# Notebook: a minibinder against a DUF2383 domain-containing protein

The target is a DUF2383 domain-containing protein from Chitinophaga, and the sequence shown may be one domain of it. The binder is a minibinder.

Target sequence: MQLNEKLLEALSDLVRINQDRVDGYKKAIELTEDTDLKALFQRMADESHTYIDQLNNVLLDGGGDVAQGSSVYGKLYRTWMNVKATFSGRDRQVLLSSCEYAEDATQRSYEEVLRSSTPMPYSVRELIANQKGALRGSHETVRTYRDLEKIPH

Starting binder sequence: SRELEEFKRRLRGILADPSLSATQKMLEAAKTFYNFFIAAVDKLKEARGSGDAARARYYERLLDELAEENVATFPEIKRQRERQ

Folding the sequences together gives this model.
Amino acid sequence: MQLNEKLLEALSDLVRINQDRVDGYKKAIELTEDTDLKALFQRMADESHTYIDQLNNVLLDGGGDVAQGSSVYGKLYRTWMNVKATFSGRDRQVLLSSCEYAEDATQRSYEEVLRSSTPMPYSVRELIANQKGALRGSHETVRTYRDLEKIPH
Amino acid sequence: SRELEEFKRRLRGILADPSLSATQKMLEAAKTFYNFFIAAVDKLKEARGSGDAARARYYERLLDELAEENVATFPEIKRQRERQ
Repeated sequence: MQLNEKLLEALSDLVRINQDRVDGYKKAIELTEDTDLKALFQRMADESHTYIDQLNNVLLDGGGDVAQGSSVYGKLYRTWMNVKATFSGRDRQVLLSSCEYAEDATQRSYEEVLRSSTPMPYSVRELIANQKGALRGSHETVRTYRDLEKIPH
Repeated sequence: SRELEEFKRRLRGILADPSLSATQKMLEAAKTFYNFFIAAVDKLKEARGSGDAARARYYERLLDELAEENVATFPEIKRQRERQ
């Protein structure tokens, strides 16, 4: 069944933000020496990889193609990759704060799609809503790790 | 643009603040950038929704300029940390 062009573009944007998320966490894994953060970031990247596959299946089945380019939030992610590259992973506080802002941008991207007036099959809406819900849980986990850095001794 | 000049002013204030460590300067710069970036994204969406192509191009350019200015801040923060 062919999806309308506005929906195809919205789905492509979600692929793009998830690709940015994978790239960001893979870089963060390289920069940190902390085993707990490497494990956390790997789970985050794996999550987005799954969503990319799911969204691409919907795109291809709907008459679209694999997404190219960057989301409107792409410059945010690229800026934070440059921060990570400039400073080693020695500062957990800066690294986790950057991840939390990126997670907030991811939530905004999903909310925009779900609030859109473009016609959407129920199964596609359900997929997007389920991904957003799981990503909200991931966002809260990153926030919790960040907030543990603020606890004084 | 007005937004870009205000952003630059805020960044200069952060860099010049002797009470902030390099880590604190990075955190404050990231917070400032995120707030300005998200505000510009919201304005871009409004312009696109109303069909105002000129405003959309203005905010697209502003997003680029904010990102470039933010990235340019990090070498100075690093230099300040190395002097400590």

Structures and outcomes here are all model predictions, so experiments might show different binding effects.

The binder lays its second and third helices on the target. In the second, Phe33, Tyr34, Phe37, Ile38 and Val41 cover a mostly nonpolar strip of the target that includes Val72, Tyr73, Leu76 and Thr79, while Met26 and Leu27 reach target Val94. Charged groups frame the strip: binder Asp42 pairs with target Arg108, binder Lys45 with target Glu112, and binder Asp64, in the third helix, with target Lys75. Also in the third helix, Val71 meets target Thr79 and Phe74 meets target Val83.

Each mutant is compared with the parent sequence, the best design so far.

## 1. Phenylalanine 33 to leucine, leucine 44 to valine

Both replacements are in the second helix. Phe33 packs against target Leu76 and Thr79, and Leu44 only grazes target Val72. This mutant is less likely to bind, by the model, and the parent sequence stays. Leu33 now meets target Trp80 instead, and Val44 packs on Val72. Binder Asp42 loses its salt bridge with target Arg108. Leucine is nonpolar but not aromatic, which may be part of the cost, though the pair cannot be separated.

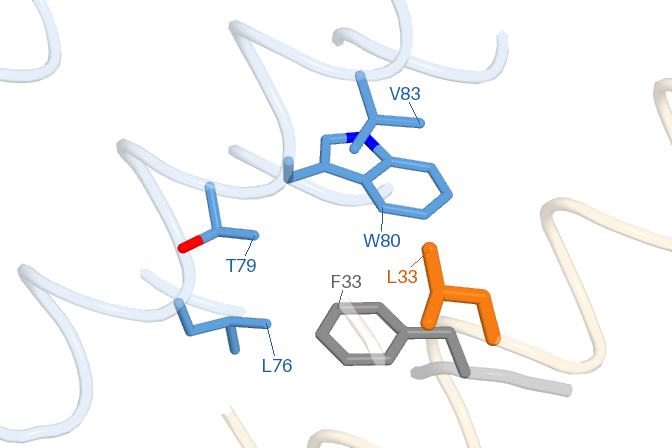
Phenylalanine 33 to leucine, with the old side chain in gray, the new one in orange and target Leu76, Thr79, Trp80 and Val83 in blue. Here and below, any dashes link polar atoms that lie close in one sampled model; the text counts only contacts that most of the models share.

## 2. Phenylalanine 33 to asparagine, isoleucine 38 to threonine

Phe33 again starts on target Leu76 and Thr79, while Ile38 rests on target Tyr73 and Arg108. The predicted effect is strongly negative, so neither replacement is kept. The model does not settle on a placement for this mutant, and its new contacts cannot be read. A plausible reason is that two nonpolar side chains become polar on a largely nonpolar surface.

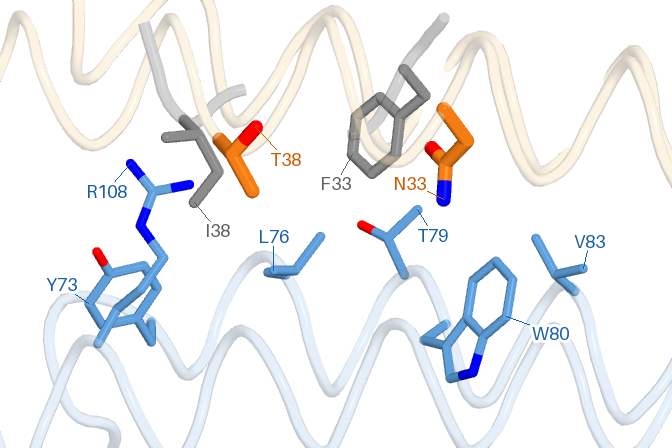
Phenylalanine 33 to asparagine and isoleucine 38 to threonine, near target Tyr73, Leu76 and Trp80.

## 3. Alanine 30 to leucine, glycine 49 to aspartate

Ala30 lies near target Tyr101 but is too small to do more than brush it. Gly49, late in the second helix, has no steady contact with the target. By the model, this mutant is more likely to bind, and it becomes the parent sequence. Leu30 packs on target Trp80 and Tyr101, while Asp49 still touches nothing steadily. The larger nonpolar side chain at 30 probably helps, but a share for Asp49 cannot be ruled out.

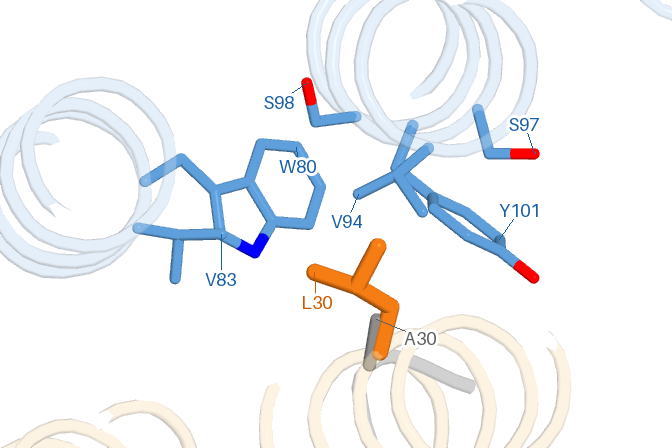
Alanine 30 to leucine, beside target Trp80, Ser98 and Tyr101.

## 4. Proline 75 to glutamate

Pro75 sits in the third helix and makes only slight contact with target Thr86. The predicted effect of this single replacement is positive, and it is carried forward. Glu75 has no steady contact of its own. Elsewhere, Leu30 gains target Ser98 and Tyr34 gives up target Trp80. These contacts do not explain the gain. Proline generally fits poorly inside a helix, so the benefit may lie within the binder itself.

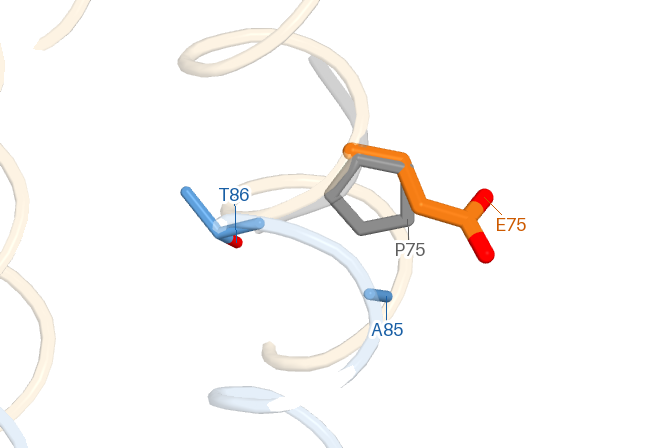
Proline 75 to glutamate, near target Ala85 and Thr86.

## 5. Valine 41 to leucine, arginine 81 to leucine

Val41 packs on target Val72 and Tyr73. Arg81, near the end of the third helix, forms a salt bridge with target Asp91 in the current parent sequence. With both replaced, the model finds binding less likely, and the parent sequence is unchanged. Leu41 keeps both of its neighbors, but Leu81 has no steady contact, and Ile38 loses target Tyr73. The missing charge pair with Asp91 is the clearest suspect, though not an isolated one.

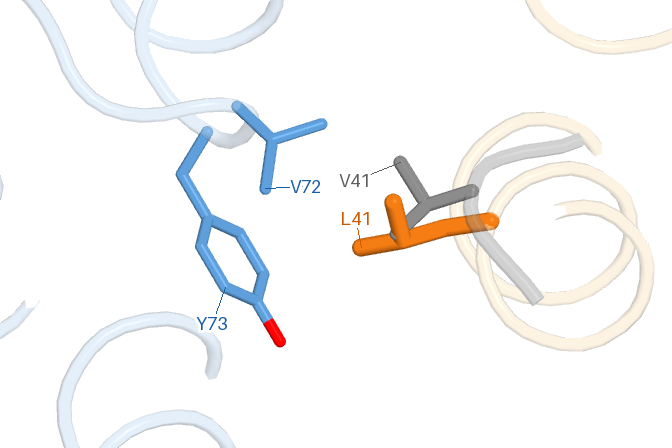
Valine 41 to leucine, against target Val72 and Tyr73.

## 6. Asparagine 70 to alanine, phenylalanine 74 to valine

Both positions are in the third helix. Asn70 lightly touches target Thr79, and Phe74 lightly touches Val83, Thr86 and Val94. The predicted effect is neutral, and the parent sequence is retained. Ala70 still only grazes Thr79, while Val74 packs on Val83 and Thr86. Leu30 swaps target Ser98 and Tyr101 for Val83, and Lys45 loses its hydrogen bond to Tyr73. Position 74 stays nonpolar, which may be why little changes.

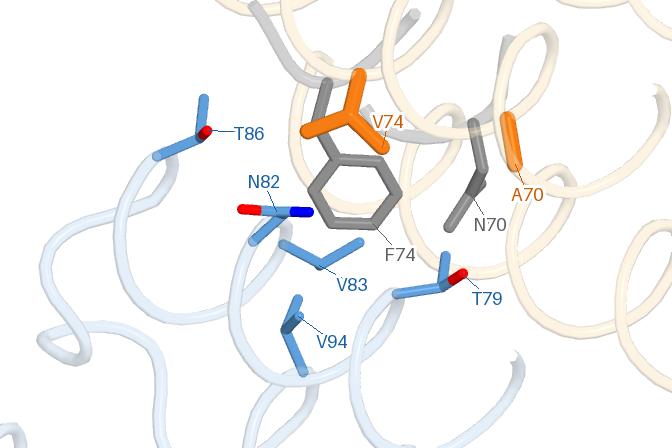
Asparagine 70 to alanine and phenylalanine 74 to valine, near target Thr79, Val83 and Thr86.

## 7. Lysine 45 to methionine, phenylalanine 74 to lysine

Lys45 hydrogen-bonds to target Tyr73 and both packs on and forms a salt bridge with target Glu112. Phe74 has its light contacts around Val83. This mutant is much less likely to bind, by the model, and is set aside. Met45 packs on target Val72 instead, and Lys74 lies along Val83 and Phe87. One replacement removes a positive charge facing Glu112 while the other places one by nonpolar residues; either could be costly, and the pair does not say which dominates.

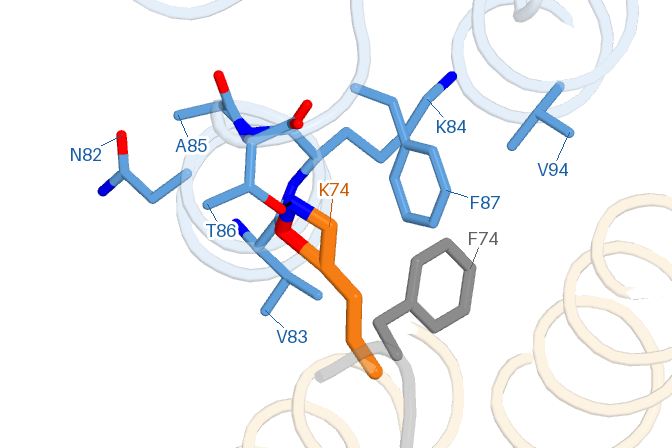
Phenylalanine 74 to lysine, near target Val83, Phe87 and Val94.

## 8. Lysine 31 to arginine, aspartate 42 to glutamate

Lys31 just reaches target Tyr101, and Asp42 holds a salt bridge with target Arg108. The model sees no real change in binding, so the parent sequence stands. Arg31 packs on Tyr101. Glu42 loses the salt bridge and merely grazes Tyr73, but Tyr34 gains a hydrogen bond to Arg108. Both replacements keep the original charge, and the gains and losses may roughly cancel.

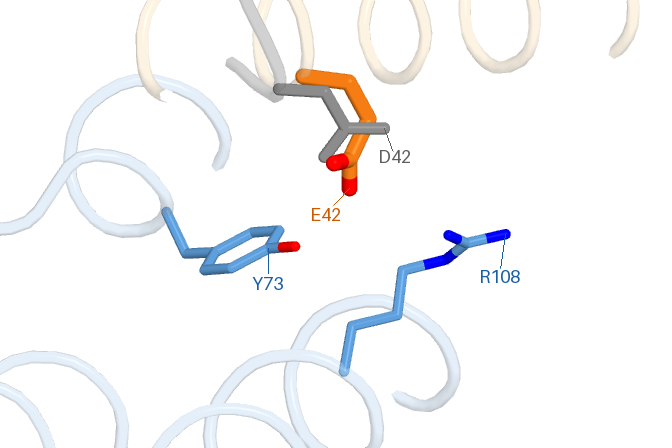
Aspartate 42 to glutamate, near target Tyr73 and Arg108.

## 9. Valine 41 to isoleucine, lysine 45 to arginine

Val41 covers target Val72 and Tyr73, and Lys45 bonds to Tyr73 and pairs with Glu112. Again the predicted effect is close to nil, and neither replacement is adopted. Ile41 keeps the same neighbors. Arg45 still packs on Glu112, without the salt bridge or the hydrogen bond. Both positions keep their character, one nonpolar and one positively charged, which may explain the tolerance.

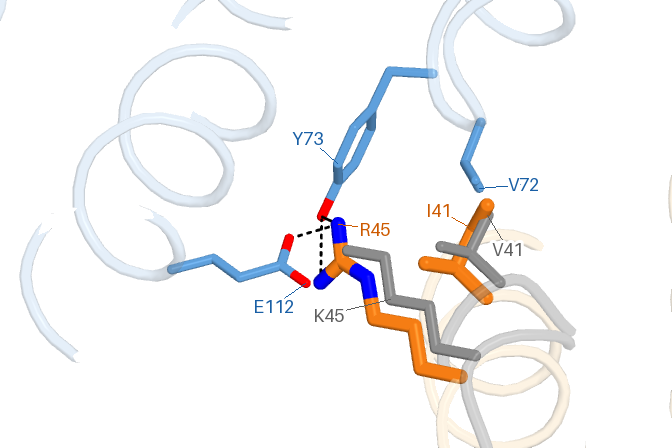
Valine 41 to isoleucine and lysine 45 to arginine, near target Val72, Tyr73 and Glu112.

## 10. Phenylalanine 33 to tyrosine, alanine 67 to glutamate

Phe33 packs on target Leu76 and Thr79. Ala67, in the third helix, has no steady contact. This mutant is more likely to bind, by the model, and becomes the new parent sequence. Tyr33 keeps Leu76 but not Thr79, whereas Glu67 packs on target Lys75 and forms a salt bridge with it. Opposite charges meeting at Lys75 are a likely source of the gain, although the contribution of Tyr33 remains unseparated.

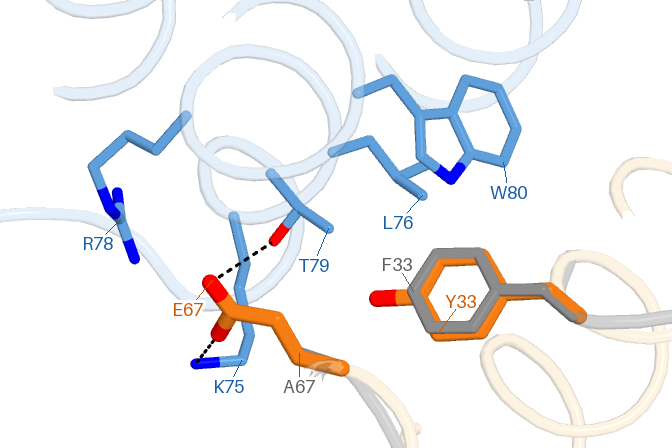
Phenylalanine 33 to tyrosine and alanine 67 to glutamate, near target Lys75, Leu76 and Thr79.

## 11. Glutamate 75 to tryptophan

Glu75 has no steady partner on the target. Exchanging it for a large aromatic residue leaves predicted binding about where it was, and the parent sequence keeps its glutamate. Trp75 does pack on target Ala85 and Thr86, and Lys78 also gains Thr86. The added contacts bring no predicted benefit, and nothing in them shows why.

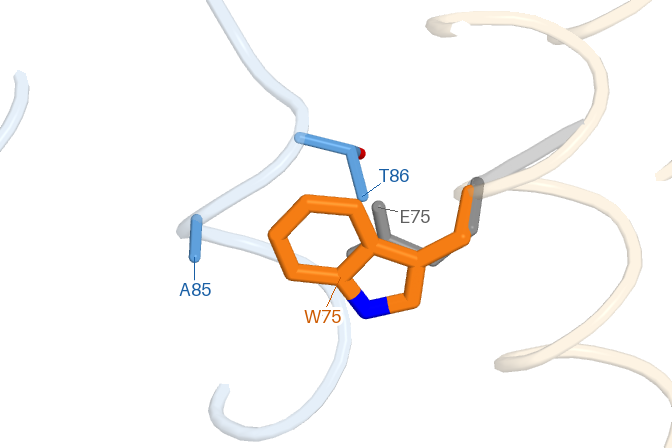
Glutamate 75 to tryptophan, against target Ala85 and Thr86.

## 12. Tyrosine 33 to lysine

Tyr33 packs on target Leu76, and here it is replaced alone. The predicted effect is strongly negative, and the parent sequence is kept. Lys33 lies against target Thr79 and Trp80. Phe37 loses Tyr73, Leu44 loses Val72, and Glu67 loses its salt bridge with Lys75. A charged, non-aromatic side chain appears poorly suited to this nonpolar spot.

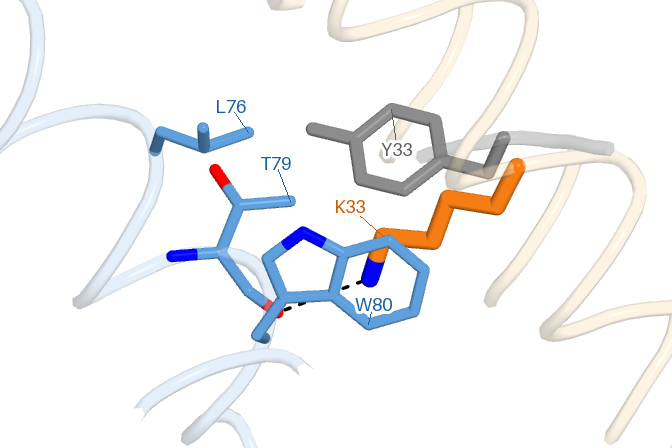
Tyrosine 33 to lysine, near target Leu76, Thr79 and Trp80.

## 13. Tyrosine 33 to lysine, phenylalanine 37 to valine

The same lysine returns, now with a change at Phe37, which packs on target Tyr73, Lys75 and Leu76. By the model, binding is again much less likely, and the mutant is dropped. The Lys33 side chain hydrogen-bonds to the backbone of target Thr79 and packs on Thr79 and Trp80, yet this does not rescue it. Val37 retains only Leu76, as expected for a smaller side chain. Since Lys33 is harmful by itself, the cost of Val37 is unclear.

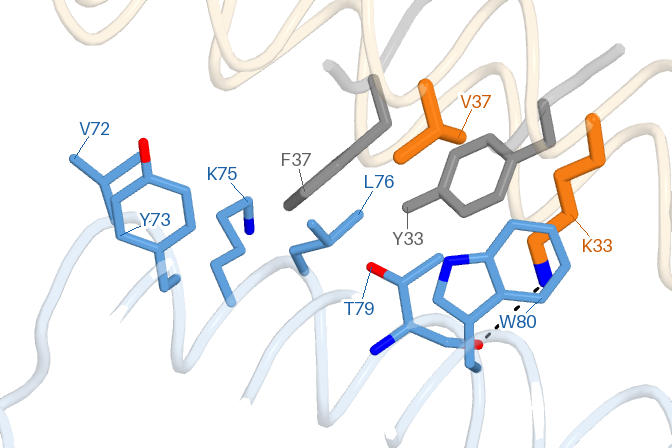
Tyrosine 33 to lysine and phenylalanine 37 to valine, near target Tyr73, Leu76 and Thr79.

## 14. Phenylalanine 74 to glutamate

Phe74 packs on target Val83 in the current parent sequence. With glutamate there, the mutant is less likely to bind, by the model, and the phenylalanine stays. Glu74 still packs on Val83, and Met26 gains Val83 and Phe87. However, Leu44 loses Val72, and binder Asp42 comes close to the like charge of target Glu112. A negative charge beside nonpolar Val83 is a reasonable explanation.

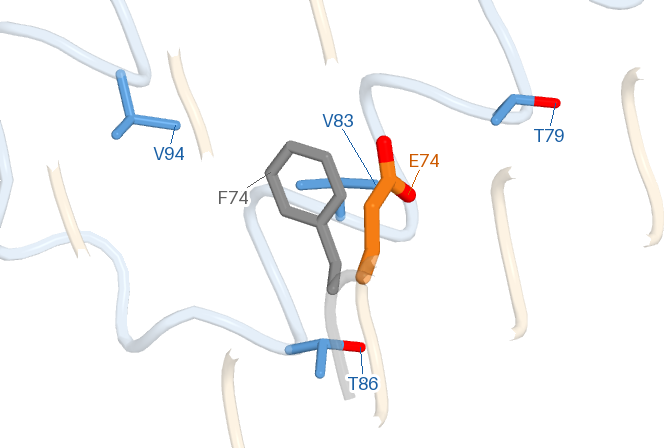
Phenylalanine 74 to glutamate, near target Val83, Thr86 and Val94.

## 15. Tyrosine 33 to phenylalanine, glutamate 67 to histidine

Tyr33 packs on target Leu76, and Glu67 packs on and pairs with target Lys75. The predicted effect of the two replacements is negative, so the parent sequence holds. Phe33 gains ground, meeting Leu76, Thr79 and Trp80. His67 turns to Thr79, packing and hydrogen-bonding there, but its contact with Lys75 is gone, as is that of Leu63. Losing the negative charge opposite Lys75 probably matters, though the double change leaves room for doubt.

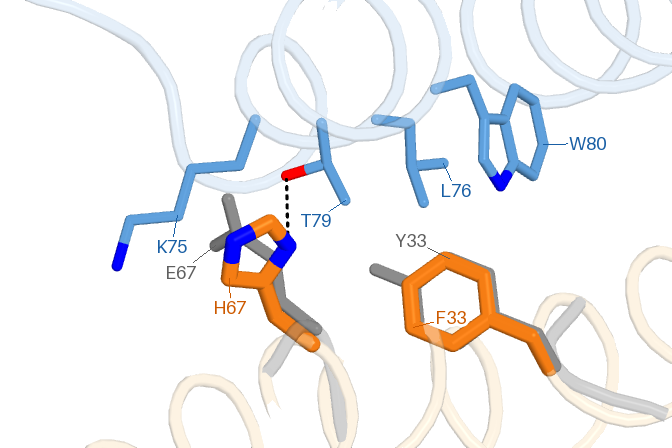
Tyrosine 33 to phenylalanine and glutamate 67 to histidine, near target Lys75, Leu76 and Thr79.

## 16. Leucine 30 to tryptophan, phenylalanine 37 to tryptophan

Leu30 packs on target Trp80, Ser98 and Tyr101, and Phe37 on Tyr73, Lys75 and Leu76. Much weaker binding is predicted with both enlarged, and the parent sequence is untouched. Trp30 nevertheless spreads over Leu76, Thr79, Trp80, Val83, Ser98 and Tyr101, while Trp37 meets Tyr73, Leu76 and Ala105. The contacts alone do not explain the loss; excess bulk in a close-packed region is one possible reason.

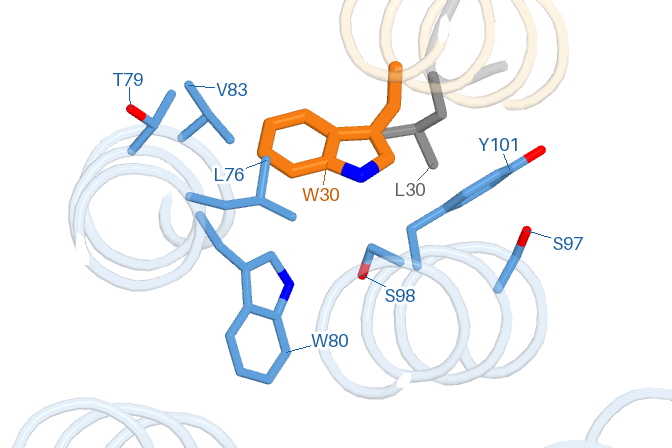
Leucine 30 to tryptophan, near target Leu76, Trp80 and Tyr101.

## 17. Lysine 31 to phenylalanine

Lys31 barely reaches target Tyr101. Replaced alone by phenylalanine, it yields a mutant that is much less likely to bind, by the model, and the lysine remains. Phe31 touches Tyr101 just as lightly, and Leu44 loses Val72. So small a change in contacts does not account for so large a predicted drop. The loss of positive charge may contribute.

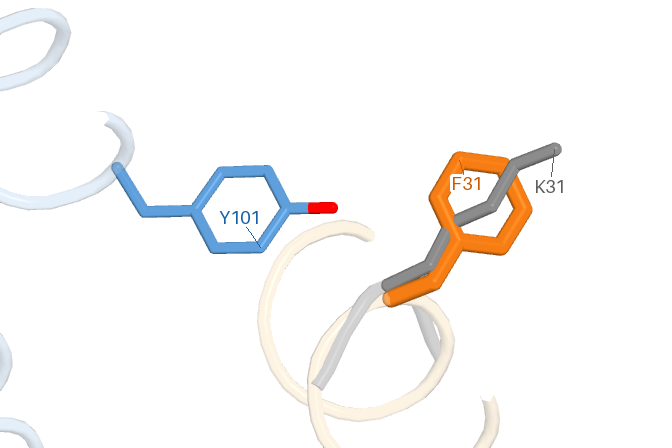
Lysine 31 to phenylalanine, beside target Tyr101.

## 18. Leucine 27 to asparagine, valine 41 to phenylalanine

Leu27 packs on target Gln93 and Val94, and Val41 on Val72 and Tyr73. The predicted effect is negative, and neither replacement enters the parent sequence. Asn27 forms hydrogen bonds to Gln93 and Ser97 but no longer packs on Val94. Phe41 keeps its two neighbors, while Leu44 loses Val72 and Lys45 loses Tyr73. Polar asparagine may be a poor exchange for nonpolar leucine beside Val94, but Phe41 could share the blame.

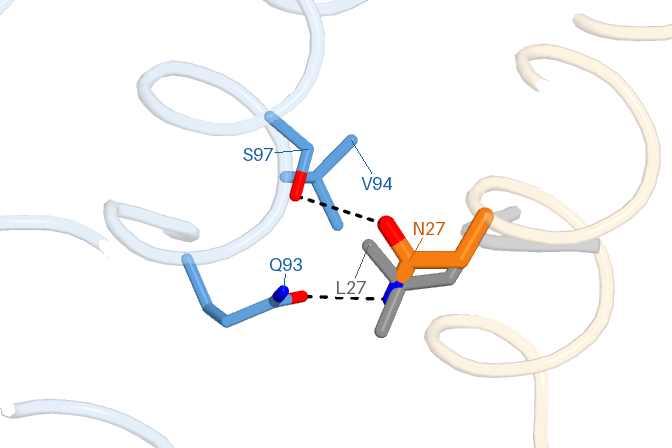
Leucine 27 to asparagine, near target Gln93, Val94 and Ser97.

## 19. Phenylalanine 37 to glutamine, phenylalanine 74 to alanine

Phe37 packs on target Tyr73, Lys75 and Leu76, and Phe74 packs on Val83. Taking away both aromatic side chains makes binding much less likely, by the model, and the parent sequence remains. Gln37 keeps Leu76 and hydrogen-bonds to Thr79, while Ala74 touches Thr86. The binder shifts on the target: Tyr33 and Tyr34 lose Leu76, and Glu67 loses its salt bridge with Lys75. Less nonpolar surface to hold the helices in place is a likely reason.

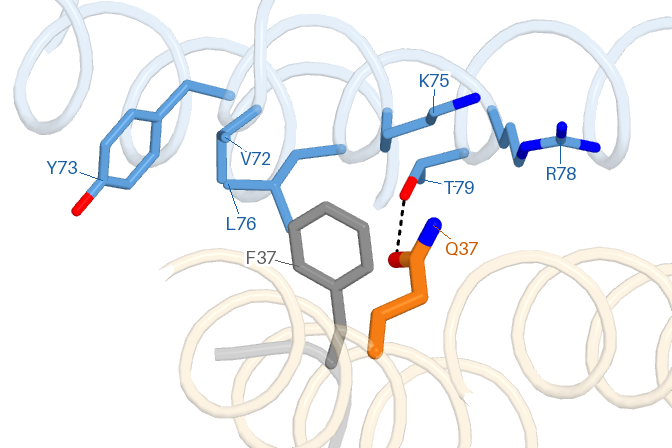
Phenylalanine 37 to glutamine, near target Tyr73, Leu76 and Thr79.

## The final design

The best design is the mutant from trial 10. It differs from the start by leucine 30, tyrosine 33, aspartate 49, glutamate 67 and glutamate 75, and the model rates it far more likely to bind than the starting sequence.

Final binder sequence: SRELEEFKRRLRGILADPSLSATQKMLEALKTYYNFFIAAVDKLKEARDSGDAARARYYERLLDELEEENVATFEEIKRQRERQ

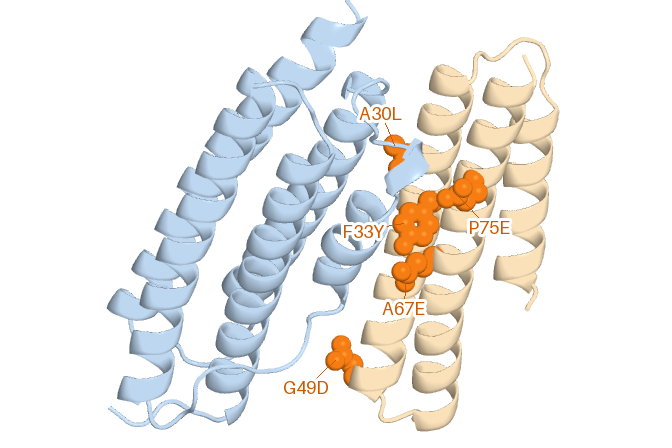
The whole final complex, with the target in pale blue, the binder in pale orange and the side chains that differ from the start as orange spheres.

## What this target wants from a binder

The predictions favor a second helix with a nonpolar, partly aromatic face. Position 33 should be aromatic: lysine alone is strongly disfavored there, and leucine and asparagine appear only in losing pairs. Whether tyrosine truly beats phenylalanine is unresolved. Phenylalanine is the safest choice at 37, since valine, tryptophan and glutamine all occur in much weaker mutants, though never alone. Leucine suits position 30, near target Trp80 and Tyr101, whereas tryptophan there comes with a loss. At 41, valine and isoleucine both look acceptable, while leucine and phenylalanine remain in doubt. Leucine at 27 seems preferable to asparagine, again from a paired test.

Charge should complement the target's edges. A positive side chain at 45 suits Glu112, and an acidic one at 67 suits Lys75. Arginine at 81 probably helps opposite Asp91. Position 31 should stay positive, as lysine or arginine, because phenylalanine alone is predicted to cost a great deal.

In the third helix, position 74 favors a nonpolar side chain near Val83. Valine appears tolerated, glutamate alone is harmful, and lysine and alanine occur in much weaker pairs. Position 75 is better without proline, and tryptophan adds nothing over glutamate.

What to avoid, then, is charge within the nonpolar strip, loss of the aromatic side chains at 33 and 37, and the assumption that more contact means better binding. Several mutants gain contacts or hydrogen bonds and are still predicted to bind less well.